Refining a nanobody against a Sinorhizobium serine hydrolase family protein

The target was a serine hydrolase family protein from Sinorhizobium: MAKTLIVPGLFGSGEGHWQRHWLADHLGAAIVEQEDWNRPTLARWRAALEAEIARHETVDLVAHSLGSVLVAALADRALAKRVRSALLVAPCDLDETERLHPGAIDFGVMPNLVLPFPSLIVGSLNDPYMPFDRLKPLSGTWGSGLVDLGHAGHINVASGFGRWAHGYDLLKVLNGMGRLKPQAPATRKNPGSLSVVDTDTRQTLPQLPSSRPEGVKSSSPR

The starting nanobody, numbered sequentially along its chain, was: QVQLVESGGGLVQAGGSLRLSCAASGITLSDSISAWYRQDPGKQRALVARITNYGSTLYDDSVKGRFTISRDNAKNTVHLQMNSLKPEDTAVYYCNALSLEYAKNYWGQGTQVTVSS

However plausible, the structures and binding effects described here were computed, not measured.

I'd call the first swap, S56E, a heavy loser for predicted binding. S56, in the binder's CDR2 loop, had only grazed target S139 and G140, and with glutamate there the binder could not be placed reliably. A long, charged side chain may have been hard to fit so near the target helix. The starting sequence remained the working design.

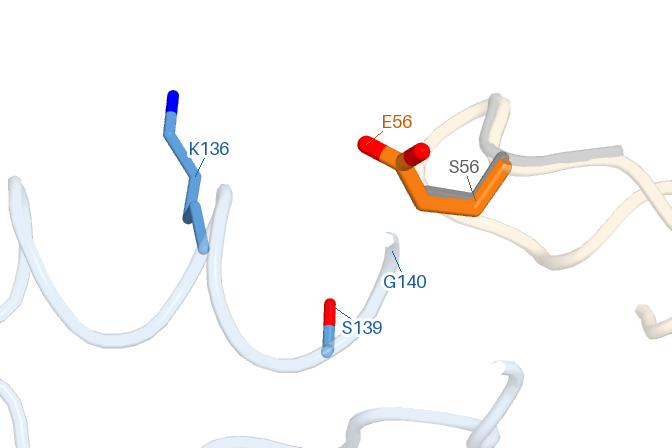
S56E is overlaid on the earlier pose, with the old side chain gray, the new one orange and target K136, S139 and G140 blue. In every panel, a dashed line is a polar contact in that particular model; a bond that most other predictions lack is treated as absent in the text.

The binder was next changed by Y54E and N105Y, and severe impairment of modelled binding followed. In CDR2, Y54 had rested against target F132, K136 and L146 and hydrogen-bonded to D148, while N105 in CDR3 had bonded to the backbone of target G176. No dependable complex emerged, so the damage could not be assigned to either swap. Both were dropped.

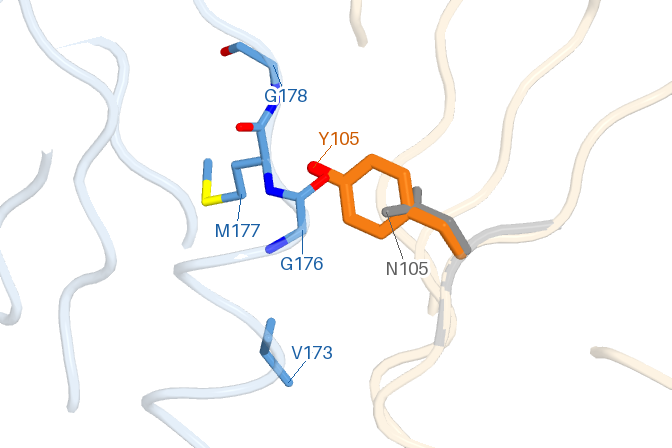
N105Y is overlaid on the earlier pose beside target V173, G176, M177 and G178.

The predicted consequence of L58Y was greatly weakened binding. L58 in CDR2 had lain against target L180, a natural pairing of nonpolar side chains. The tyrosine design had no trustworthy pose and was discarded. Its rigid, hydroxyl-bearing ring was perhaps too bulky for the space.

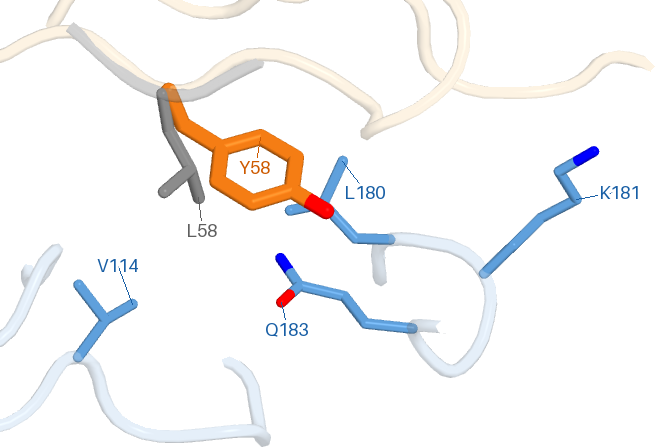
L58Y is overlaid on the earlier pose near target V114, L180, K181 and Q183.

When S56A and N105I were introduced, we saw tighter predicted binding. Binder A56 settled against target G140, which serine had only brushed, and I105 replaced the hydrogen bond to target G176 with packing against it. Glycine leaves the backbone exposed, which may suit a nonpolar neighbour.

The pose also shifted. Binder I33, T52 and L100 gained contacts with target G145, S144 and L120, respectively, while binder Y54 lost target F132 and D148, and binder L98 lost target G176. Neither swap could be credited alone, and both entered the working design.

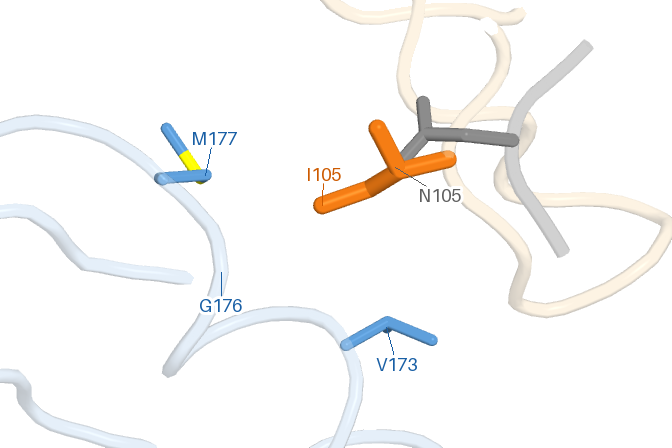
N105I is shown with target V173, G176 and M177.

I'd call T52I with L100A a major setback for expected binding. T52 in CDR2 had touched target S144, and L100 in CDR3 had covered the target's strand residues L120 and V147. Alanine may have left that nonpolar patch bare, or isoleucine may have crowded the serine. The design gave no reliable pose to distinguish these ideas and was set aside.

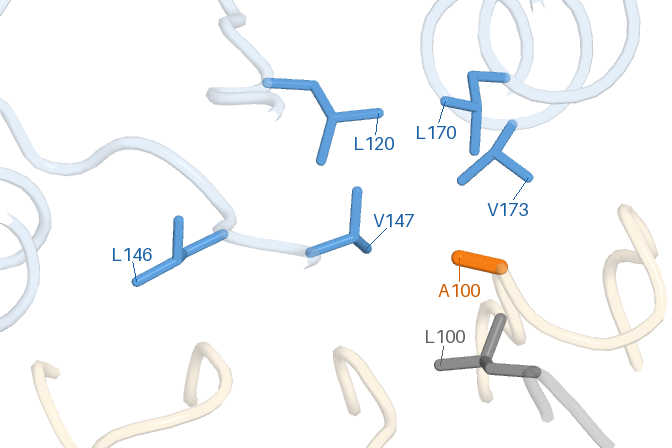
L100A is shown with target L120, L146, V147, L170 and V173.

The binder was then changed by E101K, and what followed was enhanced binding in the prediction. Neither glutamate nor lysine at this CDR3 position held a lasting contact with the target, although the pose shifted and binder L98 regained target G176. The charge reversal may have acted through electrostatics or loop shape, but the contacts did not establish a cause. K101 joined the working design.

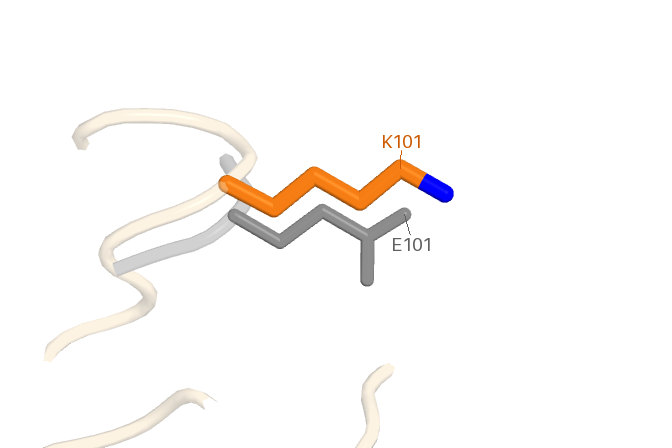
E101K is shown, with no target residue near enough to draw.

The computed consequence of Y54Q was roughly preserved binding. Binder Y54 had leaned on target K136 and L146, whereas glutamine kept only L146. As the pose moved, binder A56 parted from target G140 and binder D61 from target Q183. The aromatic ring thus appeared dispensable here, but with nothing gained, the working design kept Y54.

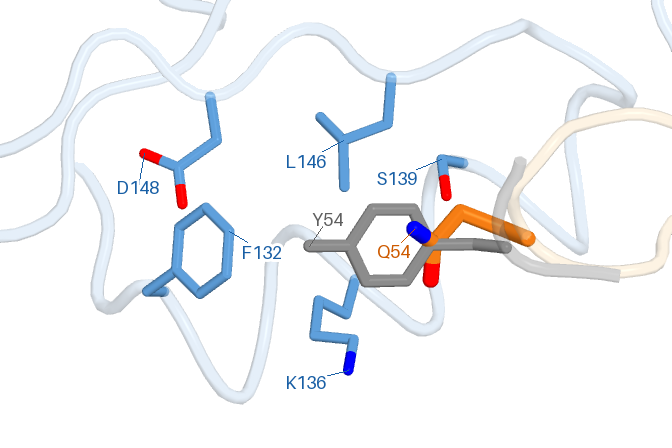
Y54Q is shown with target F132, K136, S139, L146 and D148.

With L58F introduced, we saw looser modelled binding. Binder L58 by now only skimmed target V114 and L180, while phenylalanine pressed against both and against G143. The pose shifted, and binder D61 lost target Q183. As tyrosine had also suggested, a ring here may have disturbed the wider fit, outweighing any extra local packing. L58 stayed.

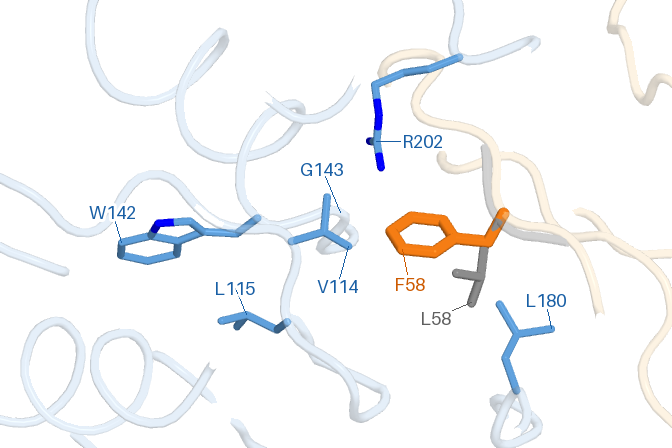
L58F is shown near target V114, G143 and L180, with the old binder overlaid on the new pose.

I'd call Y54R with A56Y a loser by a wide margin for predicted binding. Binder Y54 had contacted target K136 and L146, and binder A56 had sat against target G140, but the new design could not be positioned with confidence. Arginine may have been repelled by the target lysine, or tyrosine may have been too large at position 56, echoing S56E. Neither swap was kept.

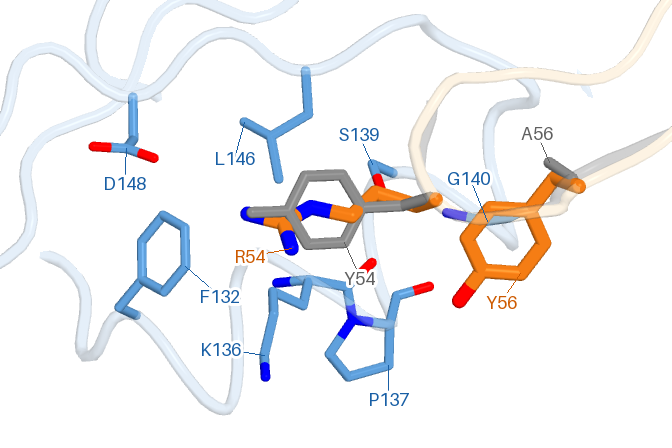
Y54R and A56Y are overlaid on the earlier pose near target K136, S139, G140 and L146.

Changing the binder by N53S brought a steep fall in expected binding. N53 in CDR2 had hydrogen-bonded to the backbone of target L146, a strand residue. Serine scarcely reached that residue, and the binder took a different pose. Although also polar, serine was probably too short to maintain a bond that helped align the loop. N53 was retained.

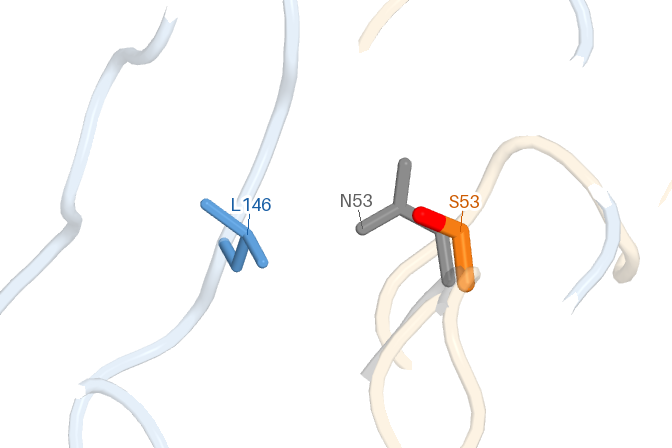
N53S is shown beside target L146, with the old binder overlaid on the new pose.

The consequence of Y102L was essentially unchanged predicted binding. Neither side chain at this CDR3 position engaged the target consistently, which may explain the tolerance. The binder did adopt a different pose, for reasons the contacts left unclear. The working design kept Y102.

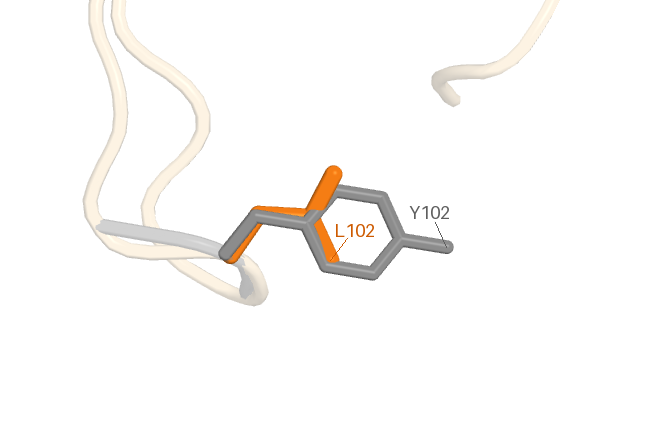
Y102L is shown with the old binder overlaid on the new pose and no target residue close enough to draw.

When Y59F was introduced, modelled binding held steady. Both rings at this CDR2 position made only glancing contact with target L180, though the pose shifted. The tyrosine hydroxyl apparently contributed little to the interface, and the swap was not carried forward.

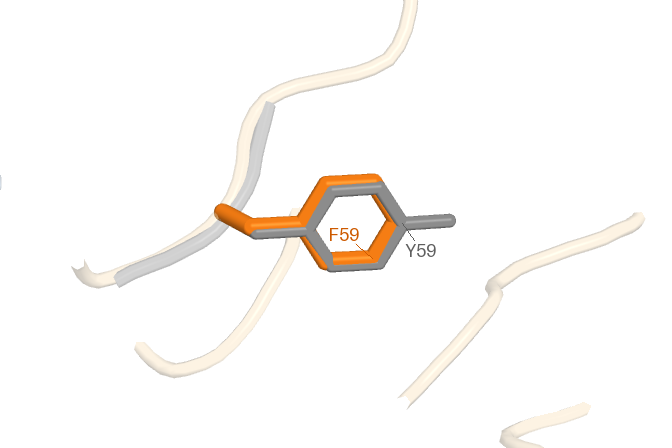
Y59F is shown, with no target residue within drawing range.

I'd call N53Y a severe loss for computed binding. It removed the binder amide that had bonded to the backbone of target L146, and no convincing complex remained. Since a smaller and a larger residue had both fared badly, the site seemed to depend on asparagine's particular reach and bonding geometry. The working design was unchanged.

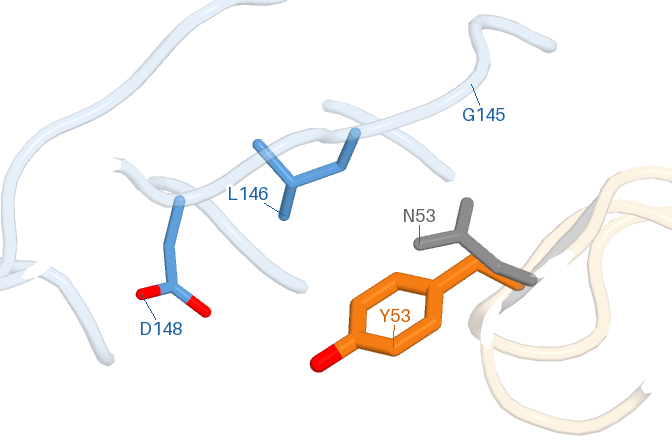
N53Y is overlaid on the earlier pose beside target G145, L146 and D148.

The binder was changed by R50K and L98I, with no net effect on predicted binding. R50 in CDR2 had lain along target M177 and hydrogen-bonded to the backbone of G178, whereas lysine made no persistent contact. In CDR3, I98 kept target V173 and M177 but lost G176 as the pose shifted. Both swaps may have been harmless, or one may have offset the other. Neither was adopted.

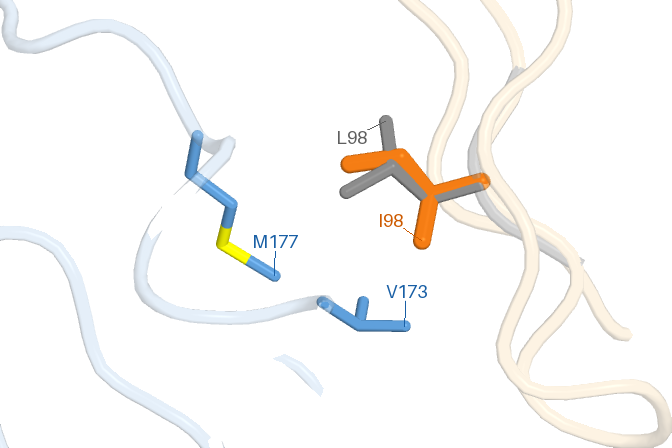
L98I is shown with target V173 and M177, with the old binder overlaid on the new pose.

The predicted consequence of L98V was strengthened binding. Like isoleucine, valine kept target V173 and M177 and gave up G176. The pose shifted, and binder I105 gained contact with target V173. The shorter side chain may have let neighbouring residues close in on this nonpolar patch. V98 entered the working design.

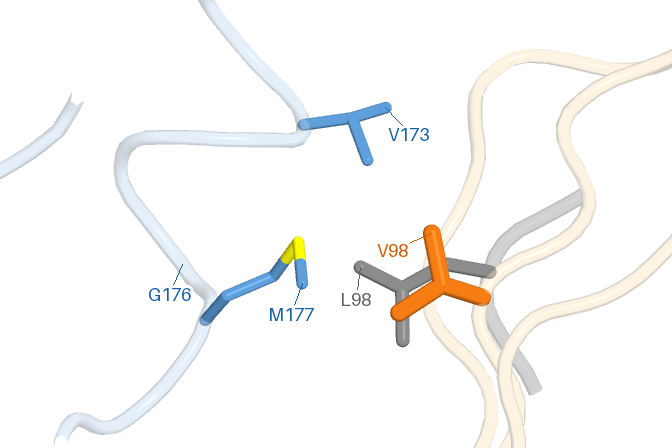
L98V is shown with target V173, G176 and M177.

When Y59H was introduced, we saw about the same expected binding. The pose moved, but histidine, like tyrosine and phenylalanine, merely brushed target L180. Binder position 59 seemed too peripheral for the choice among these rings to matter, and Y59 stayed.

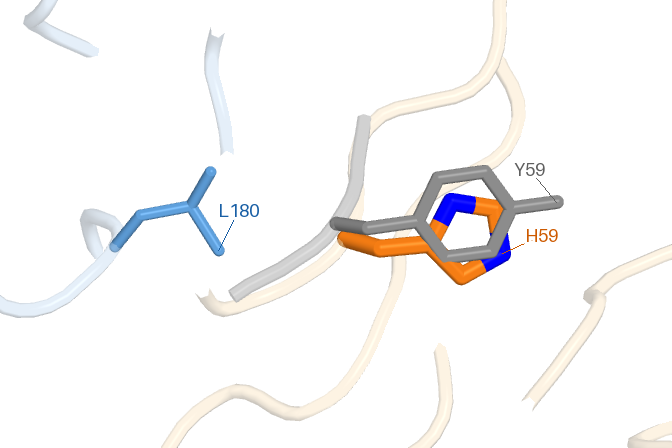
Y59H is shown beside target L180.

The best design overall carried S56A, L98V, E101K and N105I. It had a confidently modelled interface and was predicted to bind far better than the start: QVQLVESGGGLVQAGGSLRLSCAASGITLSDSISAWYRQDPGKQRALVARITNYGATLYDDSVKGRFTISRDNAKNTVHLQMNSLKPEDTAVYYCNAVSLKYAKIYWGQGTQVTVSS

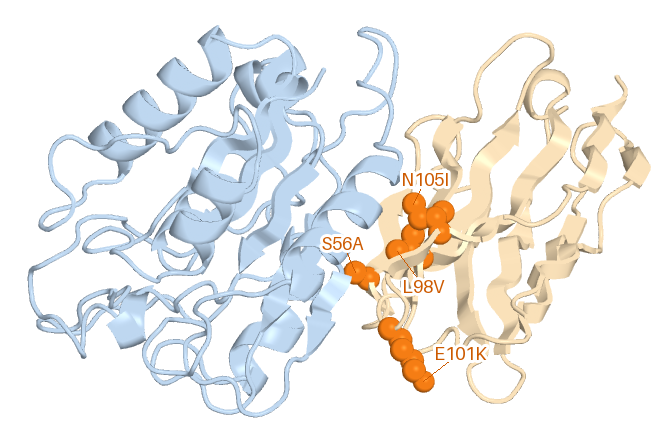
The whole final complex is shown with the target pale blue, the binder pale orange and the side chains that differ from the start as orange spheres.

Taken together, the predictions favored a nonpolar CDR3 face, with compact V98 against target V173 and M177, I105 against target V173 and G176, and L100 over target L120 and V147. Of these, only valine's benefit was isolated. Lysine was preferred to glutamate at binder position 101 despite having no steady contact. Binder I33, Y37 and L47 lined target M177 through L180, but were never varied.

In CDR2, the predictions favored asparagine at 53 for its bond to the backbone of target L146, a small residue at 56 facing target G140, and leucine at 58. They tolerated glutamine at binder position 54, other rings at 59 and leucine at 102. They argued against replacing N53, putting a long or charged side chain at 56, or placing an aromatic ring at 58, even when it touched more of the target.